Mutating a minibinder against a RelE/ParE family toxin

The target was a type II toxin-antitoxin system toxin of the RelE/ParE family from Coriobacteriaceae, or possibly one domain of it.

Target sequence: MARAPGAATHGAVSMWRWEIIEDAARDLGDIWDYVYSYSGDEGYADTPLDSLEKLFDTICRNPYAHAVYQFPRGYTPLHEYRSANYGRYKAFYRTDKEREVVLIYRVRHIVSDFTRAAL

Starting design, a 92-residue minibinder: MARSPREEIDRLFDELEARLLRSGGRGAGYYVFQIPQDIEEVLRRAGDRDRREAAARLLRRLDELARELRDPPPFVARRLEKFRRRLEEILA

Structure prediction before any mutation:
């Protein structure tokens, strides 16, 4: 067993980290491309993604703080998902406690039909 | 087996590079979003000298990678530019 570091004040805190799956990464790219397509401004297009990254960081500080998402009756999702909102977007995620990872599965516009998101 | 911060950073950048060059940046959204965050976390924990040295090394590798990519998707190009600017801030 390795000896603990000599100073208890190293400042590092064991935190969950987030990962995105390929579908979520595609969603983020689509959001960026959409905003860029009408704005012509890379910085403006960055803004929702920067905010979503902050949301993911916040989720990692307390992965179980957000409610389990309740899908409409008659739809059975592939997994149990928690969700968190940023503006008009909802991020769907799961937790992997053994790895201490938040897995971001999709990021969808809140008016979209989530049953068509392959969740 | 723990790796040094330098070895961990190099491993992460190798993965980013391999994925981007394999696909020309298509389908690489995960890697341009996630790997810079992972590298920045390692840099945040490093001492100032090591962090600056790694940032300088990473900037050279990132410039080489940018020259090798051929017409990457605008999103990918933008994420790499943001990563570059974050590394430059470390050296400022």

Every structure here was computed, and every effect on binding was inferred from those models rather than measured.

The binder sat on the target through helices 2 and 4. On helix 2, Y30, F33, Q34, Q37 and D38 lay along the target's R17–I20 strand, with F33 also reaching target L28 and E53. On helix 4, P74 and F75 met target W32, while R78, R79 and K82 formed salt bridges with an acidic patch of target E42, D46, D50 and E53. Each mutant was built on and compared with the reference, meaning the best design up to that point.

1. Versus the starting design, R79K was predicted to be the weaker binder. The lysine kept the salt bridge to target E53, but the binder's neighbouring R78 lost its packing against target D46. Charge alone was apparently not enough at position 79, where arginine offers more reach and a broader hydrogen-bonding group.

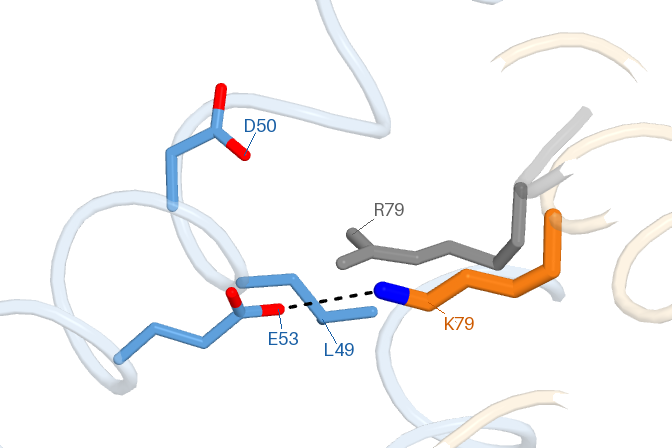
R79K near target L49, D50 and E53, with the old side chain gray, the new one orange and target residues blue. These views use one predicted model apiece and draw its polar contacts as dashes; the text goes by what most predictions agree on, which may be fewer bonds.

2. With D38L/V42A, predicted binding improved, and this mutant became the reference. Position 38 on helix 2 gave up its salt bridge to target R17 for a leucine that only grazed it, and position 42 had no consistent contact before or after. The contacts did not explain the gain, though both new residues generally favor helices more than the old ones.

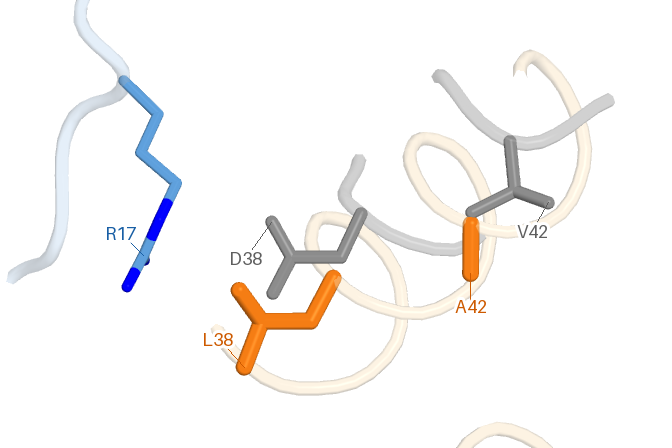
D38L/V42A with target R17.

3. Mutated to R45V/F75D, the binder was expected to hold the target far less strongly. No reliable placement emerged for it. R45 had made no lasting contact, whereas F75 had rested against target G29, W32 and L49. Putting a carboxylate on that nonpolar surface was the likelier cause.

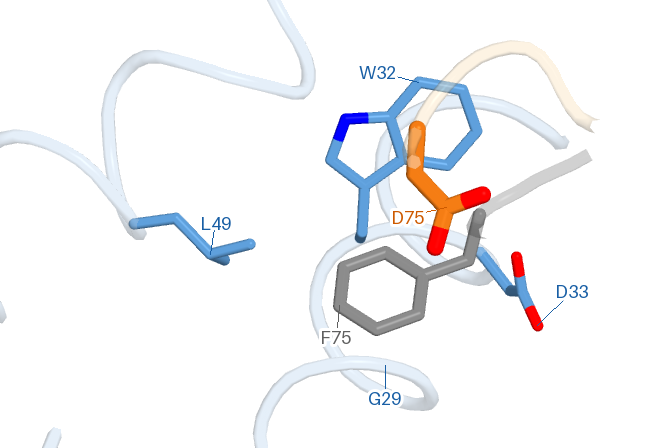
F75D with target G29, W32, D33 and L49.

4. R79E/K82Y was, by prediction, a far worse binder, and its position on the target was uncertain. R79 had paired with target E53, and K82 with target D50. Reversing one charge and removing the other plausibly spoiled helix 4's match to the acidic patch.

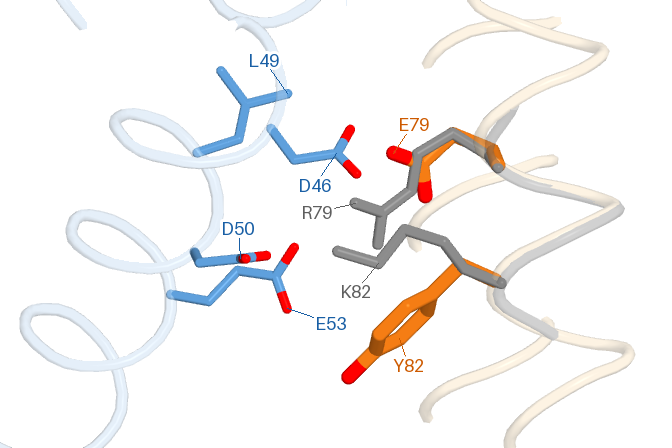
R79E/K82Y laid onto the earlier design's pose, with target D46, L49, D50 and E53.

5. R79K, now made on the D38L/V42A reference, was probably much the weaker binder in the models. The salt bridge to target E53 again survived, but over on helix 2, Q34 lost the hydrogen bond it made in this reference to the backbone of target I20. That hardly explained so large a drop, but arginine had now been preferred in both backgrounds.

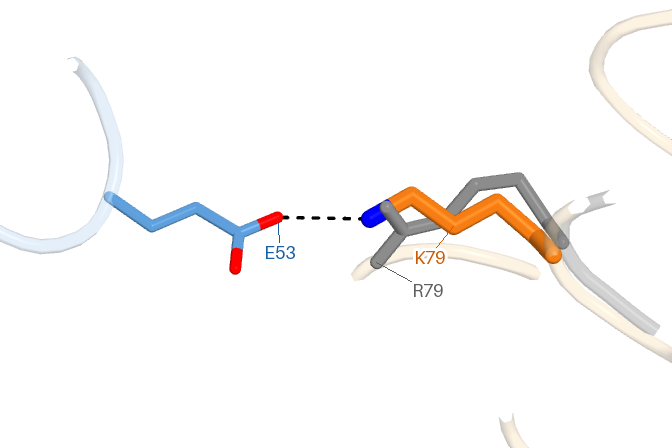
R79K with target E53.

6. After Q34R/R79Q, modelled binding deteriorated. Q34 had lain against target E19 and hydrogen-bonded to the I20 backbone, and R79 had paired with target E53. Neither replacement kept a consistent contact, and the binder shifted. Since both helices lost a hold, the cost could not be assigned to either mutation.

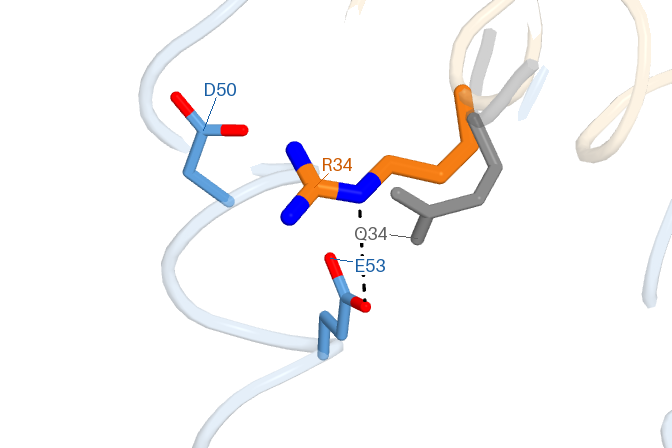
Q34R with target D50 and E53, the old binder laid onto the new pose.

7. Given R45E/R78E, the binder was predicted to bind far less strongly, and it could not be placed with confidence. R45 had not engaged the target, but R78 had leaned on target W32 while forming salt bridges with E42 and D46. A glutamate there would face like charges, making R78E the main suspect.

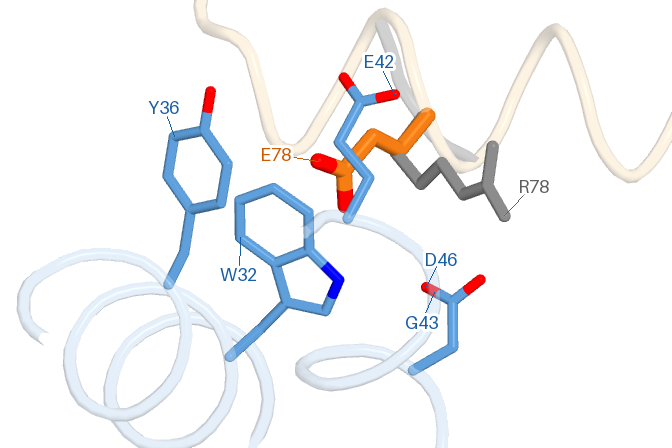
R78E laid onto the earlier design's pose, with target W32, Y36, E42, G43 and D46.

8. Y30F/F33I was computed to be a better binder and was carried forward as the reference. F30 touched target I20 and E22 just as the tyrosine had. I33 kept target W18, I20 and L28, left the charged E53 and picked up A25, while the binder's Q37 gained a hydrogen bond to the W18 backbone. The smaller, branched side chain may have let helix 2 settle better against the strand, though neither mutation was tested alone.

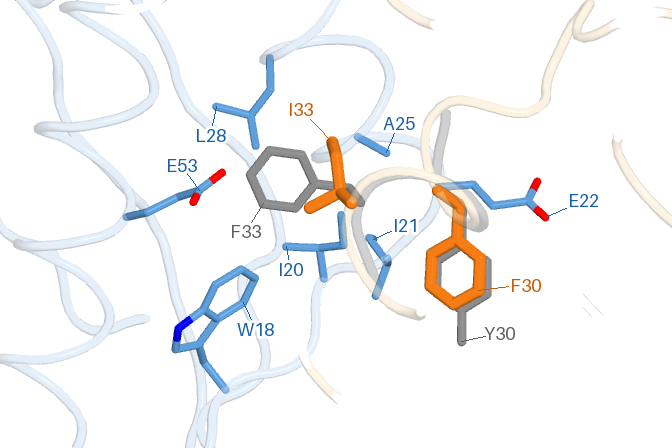
Y30F/F33I with target W18, I20, I21, E22, A25, L28 and E53.

9. Against that reference, F30Y/K82G was predicted to be the weaker binder. Restoring the tyrosine left the contacts with target I20 and E22 intact. Glycine, however, removed K82's packing against target D46 and its salt bridge to D50, and it also tends to loosen helices. K82G therefore seemed the likelier cause.

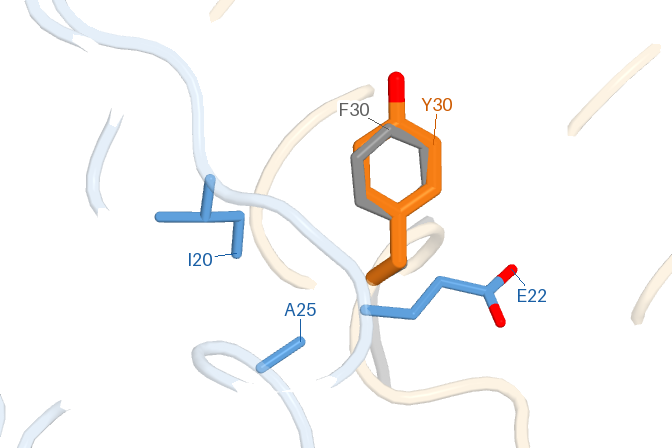
F30Y with target I20, E22 and A25.

10. With P74W, predicted binding deteriorated sharply, and no dependable arrangement of the complex was found. P74 had sat against target W32 near the start of helix 4, where proline is well suited. Tryptophan may have been too bulky for the spot, or the helix may have needed proline's rigidity.

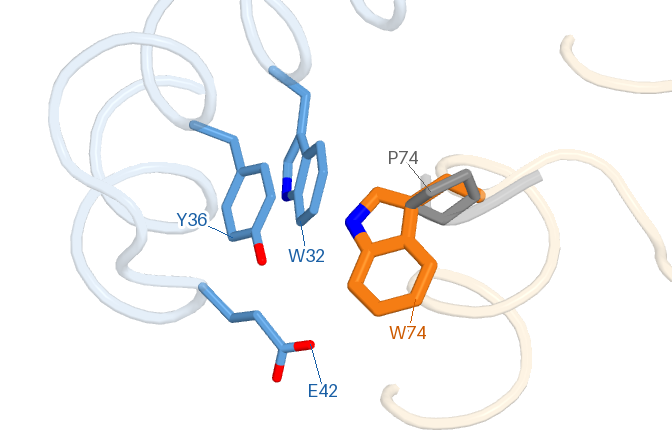
P74W with target W32, Y36 and E42.

11. Carrying F75L/R78G, the binder was expected to bind less strongly. L75 kept target W32 but no longer reached G29 or L49, and G78 only brushed target E42, losing the arginine's salt bridges and its contact with W32. The binder's I33 also slipped off target W18 and A25. New contacts from binder F30 to target A25, and from binder R79 to target D46, apparently did not compensate.

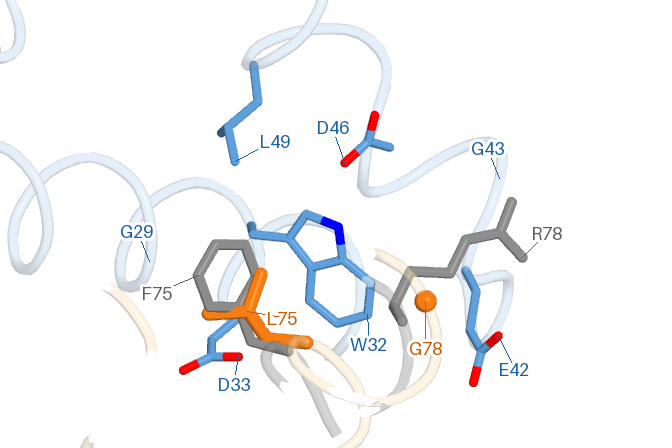
F75L/R78G with target G29, W32, D33, E42, G43, D46 and L49.

12. G29D was a better binder in the prediction and became the reference. The glycine on helix 2 had scarcely reached target A25, whereas the aspartate rested against both A25 and R26, although binder I33 lost touch with target I20. The gain probably came from giving this position a side chain that could meet the target's helix. Aspartate's charge may also have suited R26, but no salt bridge appeared.

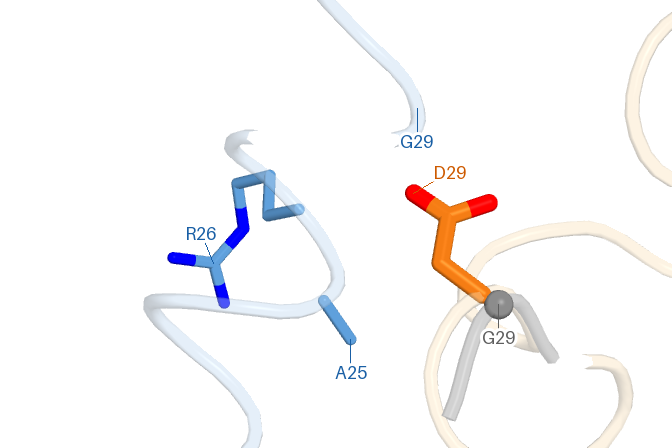
Binder G29D with target A25, R26 and G29.

13. Versus the reference, D29Y/Q34M was predicted to be about as good, and it was not kept. Y29 touched target A25 and G29 and hydrogen-bonded to target D33. M34 stayed against target E19 and I20 but could not make glutamine's bond to the backbone. The binder's own R26 gained a salt bridge to target D30, yet also pressed against the like-charged target R26. Gains and losses may have cancelled.

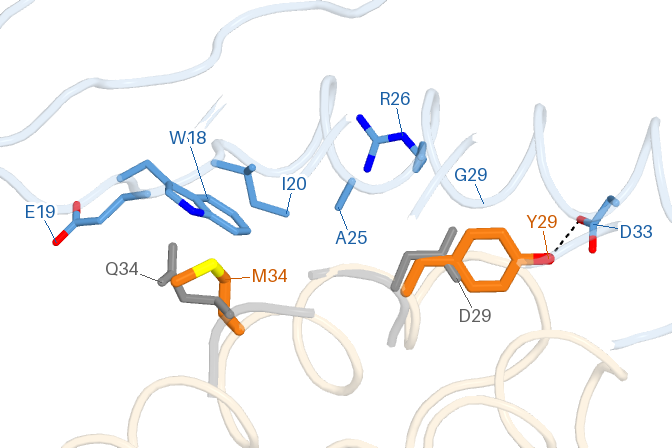
D29Y/Q34M with target W18, E19, I20, A25, R26, G29 and D33.

14. After I33A/L38D, computed binding deteriorated, and the binder took up a different pose. A33 touched target W18 and E53 but lost the isoleucine's hold on A25 and L28. The restored D38 merely grazed target R3 instead of pairing with R17. Alanine was probably too small for the hydrophobic site, though undoing D38L may have contributed.

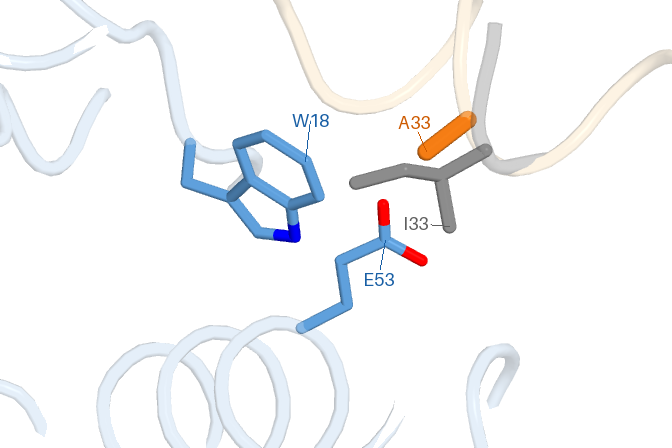
I33A with target W18 and E53, the old binder laid onto the new pose.

15. With Q34R/K82Y, the binder was predicted to bind far less strongly, and the models gave it no trustworthy position. Q34 had lain against target E19 and I20 and bonded to the I20 backbone, while K82 had formed salt bridges with target D46 and D50. Each mutation had already appeared in a weaker mutant, but never alone, so either or both could have been responsible.

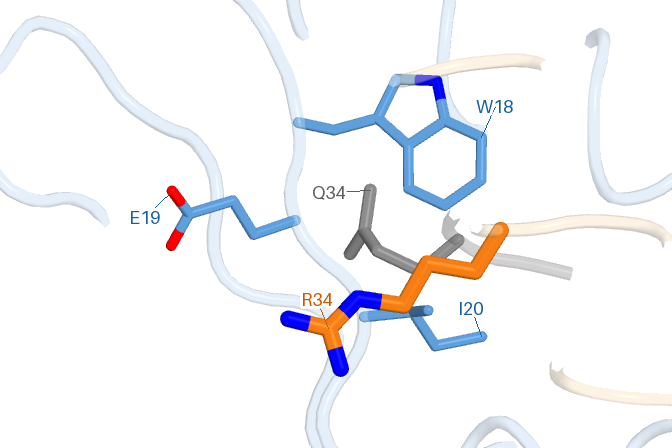
Q34R with target W18, E19 and I20.

16. L38F/E41P was probably a neutral change according to the models, and it was not adopted. F38 rested on target E19, where the leucine had only skimmed R17, and P41 lost the glutamate's contact with target R17. Proline usually disturbs a helix, so this edge of the interface seemed tolerant, unless one mutation offset the other.

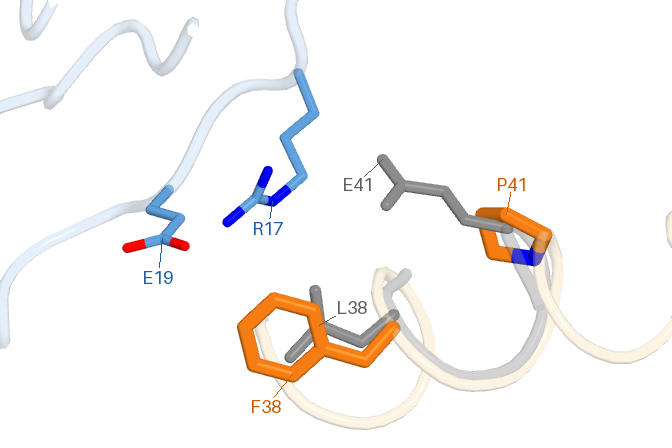
L38F/E41P with target R17 and E19.

The best design overall was mutant 12, which carried G29D/Y30F/F33I/D38L/V42A relative to the start. It was predicted to bind far better than the starting design, with a confidently modelled interface.

Final design: MARSPREEIDRLFDELEARLLRSGGRGADFYVIQIPQLIEEALRRAGDRDRREAAARLLRRLDELARELRDPPPFVARRLEKFRRRLEEILA

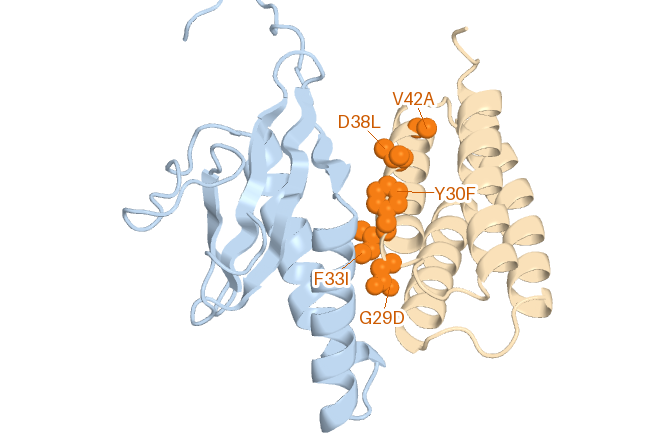
The final complex, with the target pale blue, the binder pale orange and side chains that differ from the start as orange spheres.

On helix 2, the predictions favored a side chain larger than glycine at position 29 to meet target A25, and an aromatic ring at 30 against target I20 and E22. At 33 they favored a medium-sized hydrophobic residue, isoleucine, against target W18, A25 and L28. Glutamines at 34 and 37 hydrogen-bonded to the backbone of the target's strand, although methionine at 34 was tolerated alongside D29Y. Position 38 did well with a hydrophobic residue and did not appear to need a salt bridge.

On helix 4, the predictions favored the original residues: P74 and F75 against the surface around target W32, and R78, R79 and K82 facing the acidic patch. They argued against bulk at 74, lysine at 79, acids at 75, 78 or 79, and loss of the positive charges. Alanine at 33, arginine at 34 and leucine at 75 also appeared only in weaker designs. Only R79K, P74W and G29D were tested alone, so the remaining preferences were inferred from paired mutations.